The site in question on the urease accessory protein UreE poses a mixed chemical problem. Leucines, a cysteine and a tryptophan lie among aspartates, arginines and the polar backbone of loops and strands, so a binder has to deal with oily groups and water-loving groups side by side.

The target sequence: MSDNVSDHKPIVLEHRQVGEAVGDFPPDRRLQLPLTAEERTVLRGRRCSDCGLSLLLQLPREGPLQPGDRLLDRSRSWEVVVIAAPEPLLRVQADSVLELLQAAYHLGNRHVALELHDGELLLLKDSVLEAMLRSRGLRVSACERPFLPEGGAYGGSPSHAHRHSHVHSHSHETP

The starting design, a minibinder of 63 residues: GEFTARELRRMKKATLDKIRKAQIYYLERGDSERFIIARDAYREAKAYFDRRIKEAEAEEARQ

The binder began with two helices against the target. From the first, Arg20, Gln23, Ile24 and Leu27 reached the target's Gly52, Cys51, His8 and Trp78, respectively. The second lay across the target loops bearing Asp28 and Asp50. A script chose the substitutions, applying each trial to the best design so far. All structures and effects on binding described here were predicted by computer, and none was measured at the bench.

Trial 1 changed binder Leu27 to Ser and Ser32 to Ala, and the result was far less likely to bind, by the model. Leu27 had rested against the target's Trp78, while Ser32 had hydrogen-bonded to its Asp28. The variant could not be placed reliably on the target. Losing either the greasy side chain or the hydroxyl may have mattered, but this trial could not separate them.

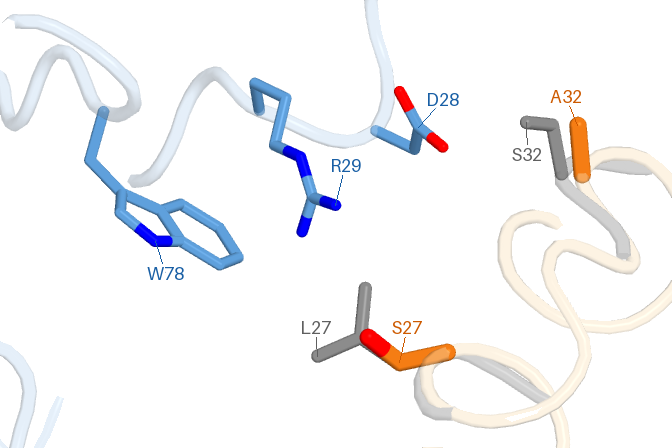
Leu27 to Ser and Ser32 to Ala, overlaid on the earlier pose near target Asp28, Arg29 and Trp78, with old side chains gray, new ones orange and target residues blue. Dashes in these pictures mark polar contacts in a single prediction; a bond that most other predictions lack is treated as absent in the text.

In trial 2, Arg20 to Leu in the binder's first helix outperformed the starting design in silico. Arginine had lain against target Gly52, and leucine kept that contact while adding Leu53. A compact hydrocarbon probably suited this uncharged patch better than a long, charged chain. Leu20 was carried forward.

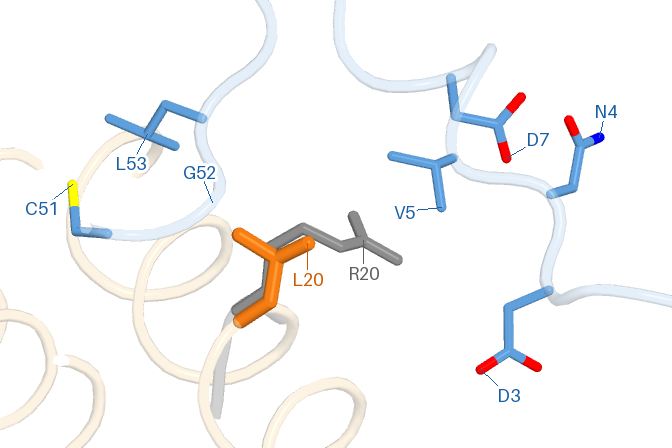
Arg20 to Leu, with target residues including Val5, Cys51, Gly52 and Leu53.

Trial 3 took the new Leu20 to Gly, which made predicted binding much less likely. Glycine held no lasting contact with the target, and some added packing of binder Gln23 against target Cys51 did not compensate. Removing the side chain presumably uncovered the patch, and glycine may also have loosened the helix.

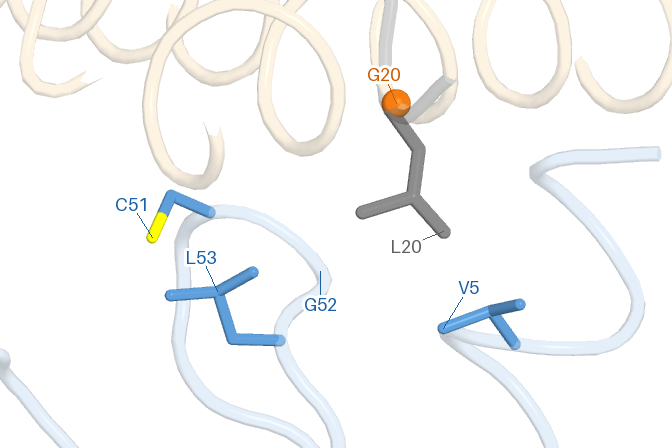
Leu20 to Gly beside target Val5, Cys51, Gly52 and Leu53.

Ser32 to Val, in the binder's second helix, underperformed in silico in trial 4. Valine still touched target Asp28 but could not donate the hydrogen bond that serine had. A nonpolar group was likely a poor partner for the carboxylate.

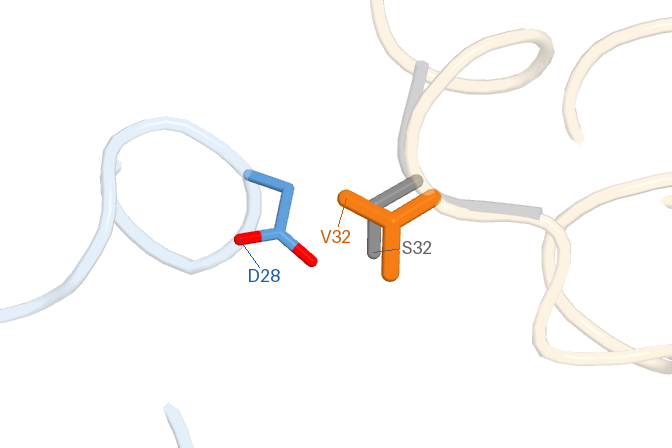
Ser32 to Val next to target Asp28.

Trial 5 changed Lys46 to Tyr, further along that helix, and the model rated the variant far less likely to bind. The lysine had made no persistent contact with the target, yet with tyrosine no dependable arrangement of the complex emerged. The contacts did not explain this loss.

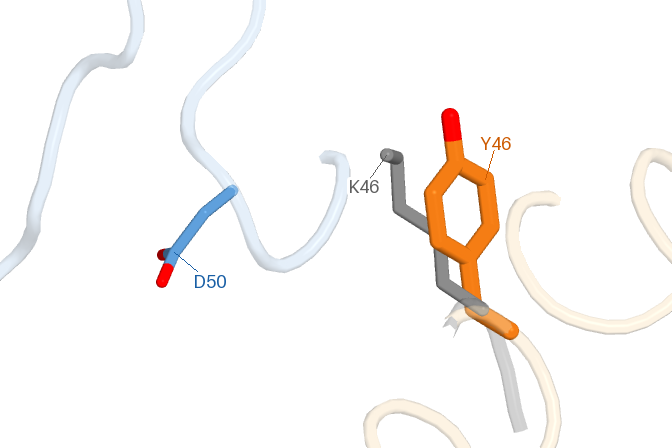
Lys46 to Tyr, overlaid on the earlier pose near target Asp50.

Trial 6, Gln23 to Arg in the first helix, underperformed by a wide margin in silico. Glutamine had hydrogen-bonded to the backbone of target Cys51, whereas the arginine variant's placement was uncertain. A backbone partner has little freedom to move, so the longer, charged side chain may have been unable to meet it.

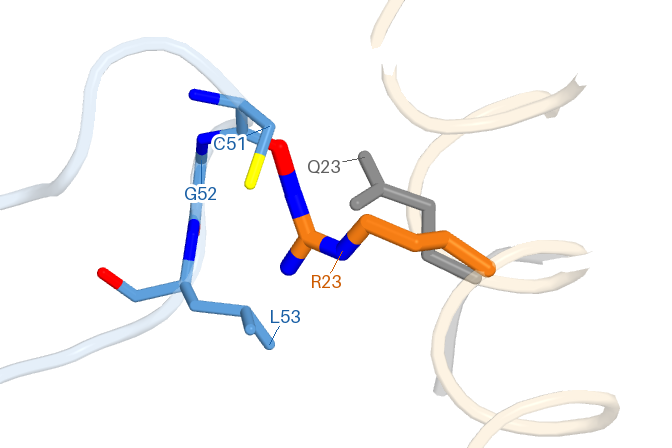
Gln23 to Arg with target Cys51, Gly52 and Leu53.

In trial 7, binder Phe35 to Tyr left the modelled likelihood of binding about the same. Either ring sat against target Asp28 and Leu53, which suggested that the ring did the work and the hydroxyl added little. The design kept Phe35.

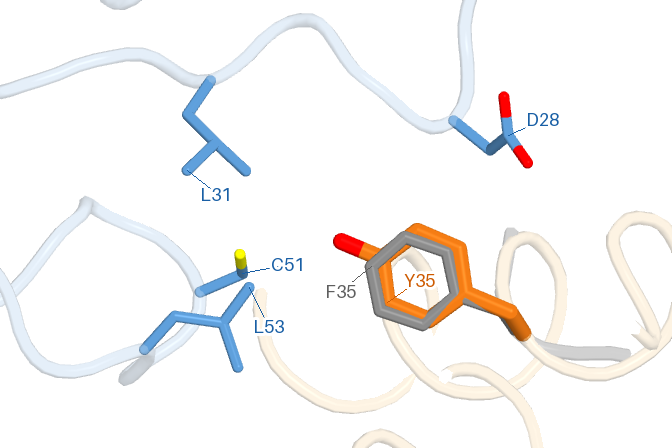
Phe35 to Tyr among target Asp28, Leu31, Cys51 and Leu53.

Trial 8 changed binder Ser32 to Met, giving a design less likely to bind, by the model. Methionine touched target Asp28 and Arg29, but the hydrogen bond was gone. Nearby, binder Phe35 traded target Asp28 for Trp78, and binder Arg43 lost its packing against Asp50. As with valine, extra bulk seemed a poor exchange for serine's hydroxyl.

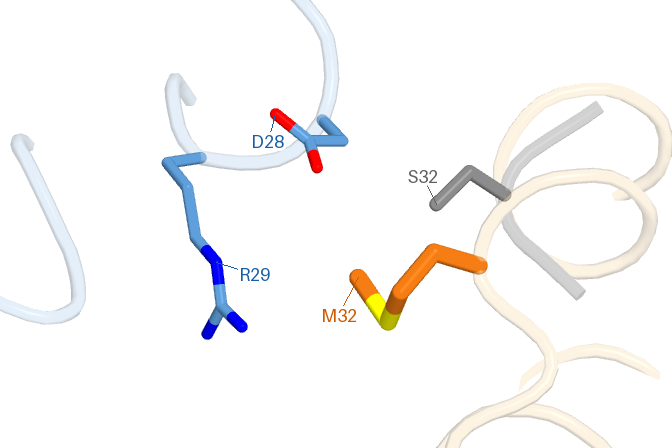
Ser32 to Met beside target Asp28 and Arg29.

With Lys21 to Tyr in the first helix, trial 9 underperformed the best design so far in silico. Lysine had no regular partner on the target. Tyrosine found one in Pro86, and the binder shifted its position. The new contact may have come at the expense of the fit elsewhere.

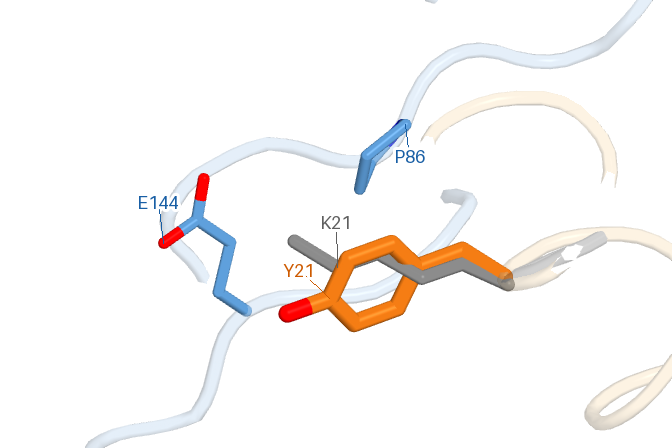
Lys21 to Tyr near target Pro86 and Glu144, with the two binders superimposed.

Trial 10 shortened binder Leu27 to Ala, and predicted binding became less likely. The alanine's backbone formed a hydrogen bond to target Arg29, but the contact with Trp78 disappeared. A methyl group was probably too short to cover the tryptophan's broad ring.

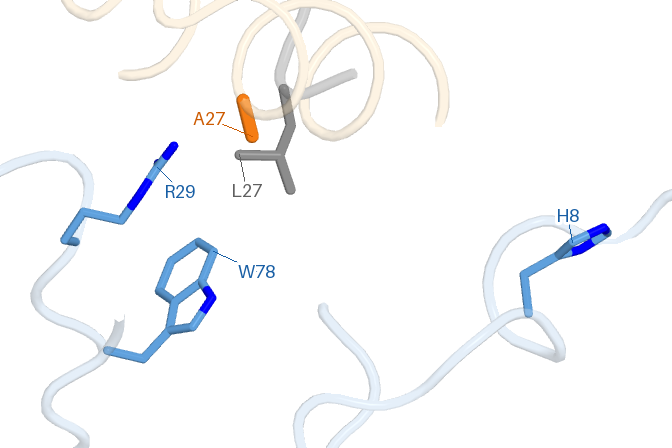
Leu27 to Ala with target His8, Arg29 and Trp78.

Trial 11 combined Gly1 to Ser, at the binder's tip, with Ile24 to Tyr in the first helix, and the pair outperformed the best design so far in silico. Isoleucine had leaned on target His8. Tyrosine did so too, while also reaching Leu53 and hydrogen-bonding to the backbone of Ser54. Binder Leu27 gained contact with Leu53 as well. Position 1 had no sustained target contact in either form, so tyrosine was the likelier cause, though the trial did not isolate it. Both substitutions were carried forward.

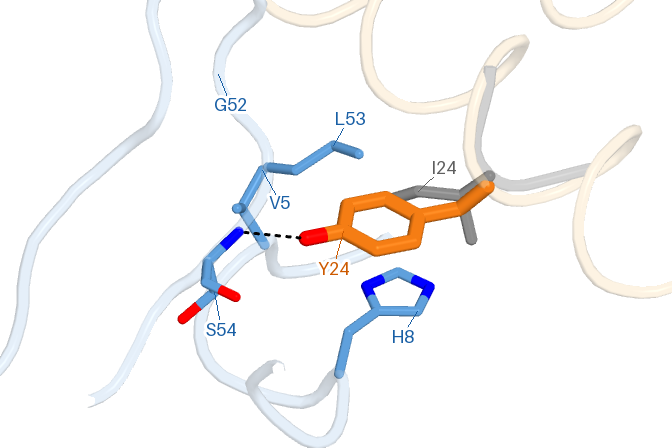
Ile24 to Tyr with target Val5, His8, Gly52, Leu53 and Ser54.

Trial 12 paired binder Leu27 to Met with Phe35 to Gln and was far less likely to bind, by the model. Leucine had covered target Leu53 and Trp78, and phenylalanine had met Asp28 and Leu53. Neither replacement stayed in touch with the target, and the binder adopted a different pose. Disrupting the nonpolar cluster around Leu53 was a plausible cause, with each substitution's share unknown.

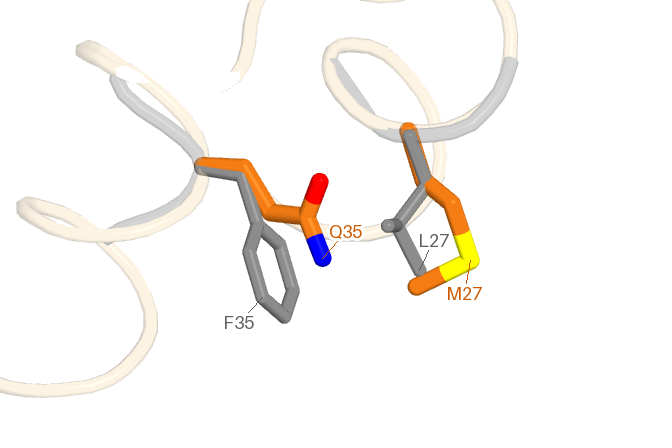
Leu27 to Met and Phe35 to Gln, with the two binders superimposed.

In trial 13, the binder's Glu28 to Gly underperformed severely in silico. Glutamate had only grazed target His8, yet with glycine that contact vanished and the binder sat differently. So slight a contact hardly explained the result. Glycine's flexibility may instead have weakened the first helix.

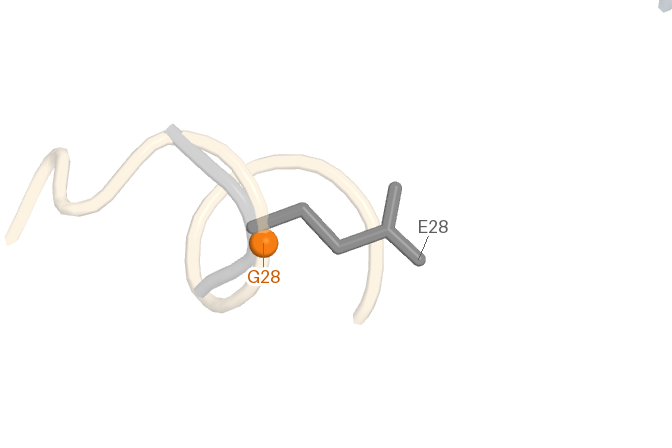
Binder Glu28 to Gly, with the two binders superimposed.

Trial 14 changed Arg43 to Lys in the second helix, and the model found binding far less likely. Arginine had lain against target Asp50 and formed a salt bridge with it. Lysine kept no stable contact, and the binder took up another pose. Positive charge alone was apparently not enough here.

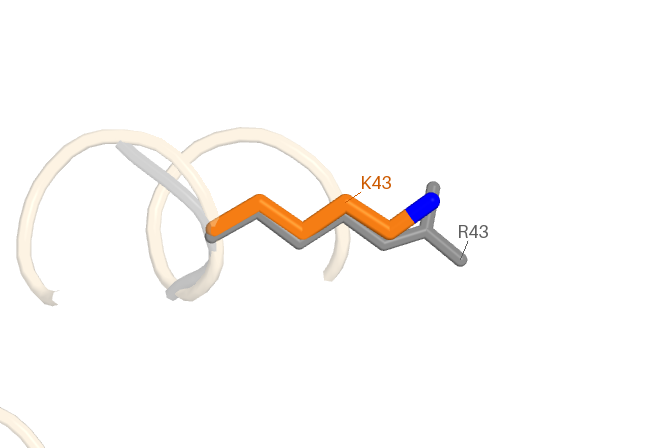
Arg43 to Lys, with the two binders superimposed.

Trial 15 changed the same Arg43 to Tyr, which outperformed the best design so far in silico. Tyrosine hydrogen-bonded to target Asp50 and lay against both Asp50 and Cys51. The gain came despite losing arginine's salt bridge, another between binder Lys54 and target Glu144, and binder Tyr42's contact with Asp50. A rigid, flat side chain with a polar tip may have fitted this loop more closely than a flexible cation. Tyr43 was carried forward.

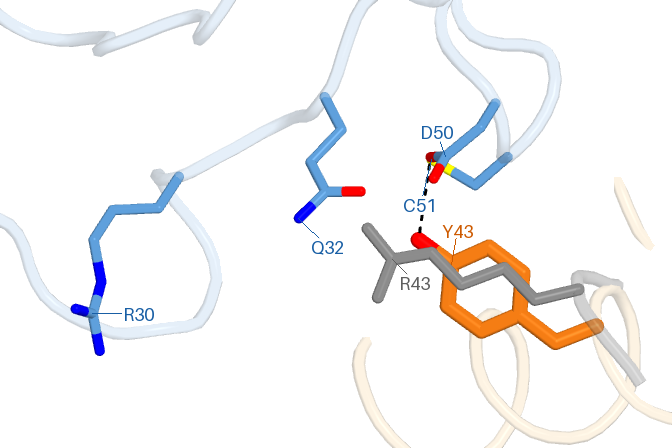
Arg43 to Tyr with target Arg30, Gln32, Asp50 and Cys51.

Binder Ser32 to Asn, in trial 16, was much less likely to bind, by the model. Serine had been hydrogen-bonded to target Asp28, and the variant yielded no trustworthy pose. Asparagine can also donate hydrogen bonds, so serine's small size and exact reach probably mattered along with its polarity.

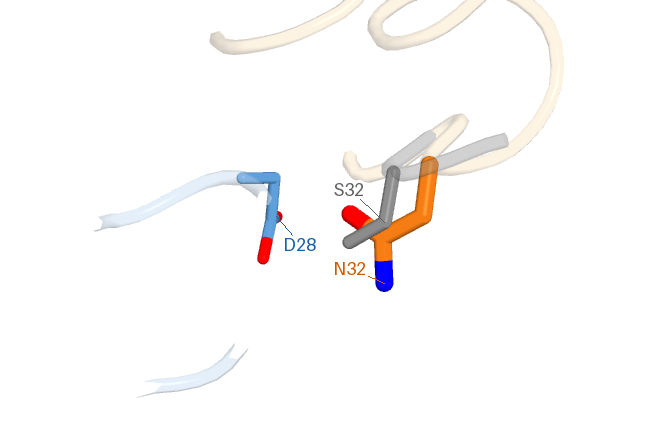
Ser32 to Asn, overlaid on the earlier pose beside target Asp28.

Trial 17 changed the binder's Glu28 to Asp and performed about as well in silico as the best design so far. The glancing contact with target His8 became a hydrogen bond, and binder Tyr24 picked up target Val5. These additions brought no clear predicted benefit, and Glu28 stayed.

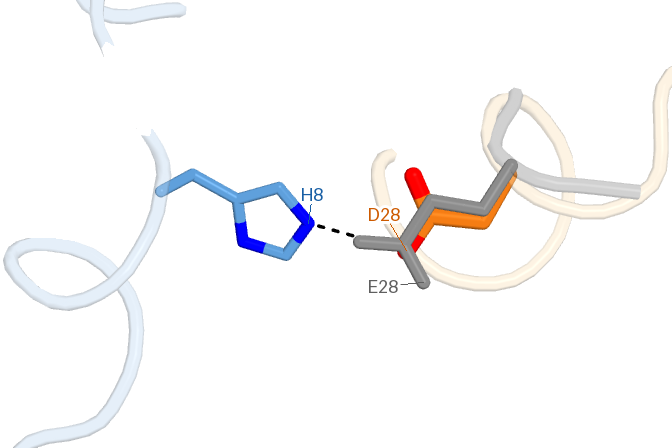
Binder Glu28 to Asp next to target His8.

Trial 18 made two binder substitutions, Asp17 to Glu and Tyr43 to Lys, and underperformed in silico. Position 17 lost a faint contact with target Val5. Lysine touched target Asp50 and Cys51 and replaced tyrosine's hydrogen bond with a salt bridge, while binder Tyr42 regained Asp50. The result fitted the idea that shape counted for more than charge at position 43, although Glu17 may have contributed.

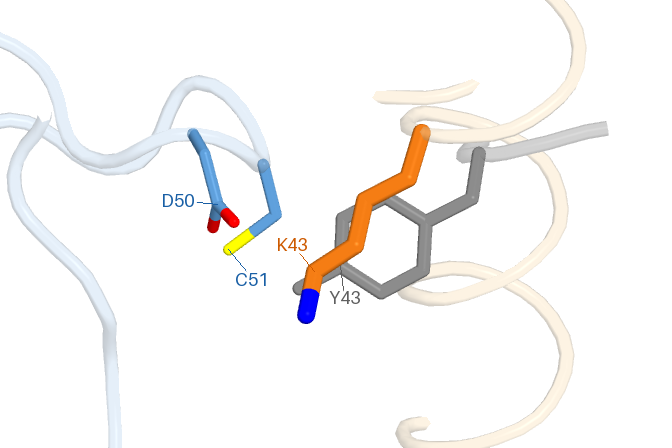
Tyr43 to Lys beside target Asp50 and Cys51.

In trial 19, binder Tyr24 to Phe made binding far less likely, by the model. The ring still met target His8 and Leu53, but the hydrogen bond to the Ser54 backbone was gone, and binder Leu20 lost touch with Leu53. Since only a hydroxyl had been removed, that bond probably helped to seat the first helix.

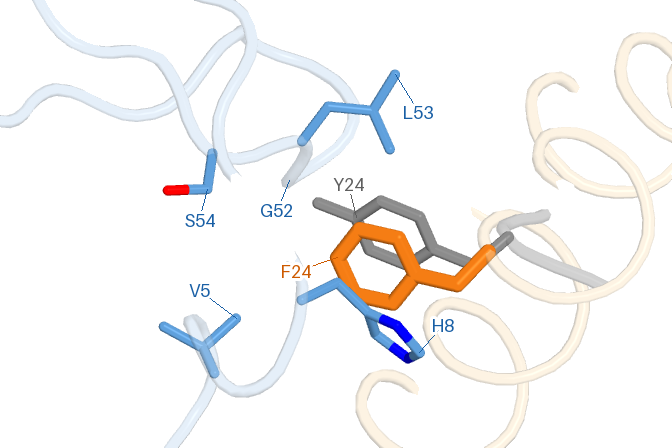
Tyr24 to Phe with target Val5, His8, Gly52, Leu53 and Ser54.

The best design overall came from trial 15 and carried Gly1 to Ser, Arg20 to Leu, Ile24 to Tyr and Arg43 to Tyr. It far outperformed the starting design in silico, and its interface was predicted with confidence.

Its sequence: SEFTARELRRMKKATLDKILKAQYYYLERGDSERFIIARDAYYEAKAYFDRRIKEAEAEEARQ

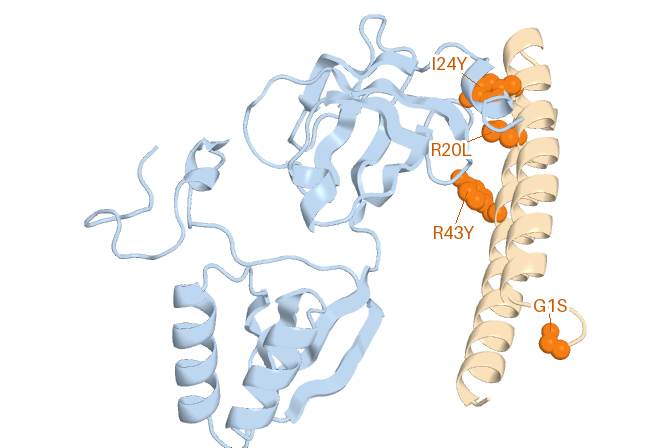
The whole final complex, with the target pale blue, the binder pale orange and side chains that differ from the start shown as orange spheres.

Against this target, the predictions favored a nonpolar cluster around Leu53, bordered by well-placed hydrogen bonds. The binder supplied the cluster through leucine at position 20, which also covered target Val5 and Gly52, leucine at 27, which also met Trp78, and aromatic rings at 24 and 35. Either phenylalanine or tyrosine served at 35.

For the hydrogen bonds, the model preferred binder Tyr24 for the target's Ser54 backbone, Gln23 for the Cys51 backbone, the small Ser32 for Asp28, and Tyr43 for Asp50. Binder Ile36, Arg39 and Tyr42 completed the interface, with Arg39 bonding to the backbone of target Pro27 and Arg30, but these positions were never varied.

The predictions argued against glycine at binder helix positions 20 and 28, shrinking Leu27, removing the hydroxyl at 24 or 32, and placing arginine at 23 or tyrosine at 21 or 46. They also gave no support to matching charges by reflex: opposite the target's Asp50, the best design carried a neutral ring that could both pack and hydrogen-bond.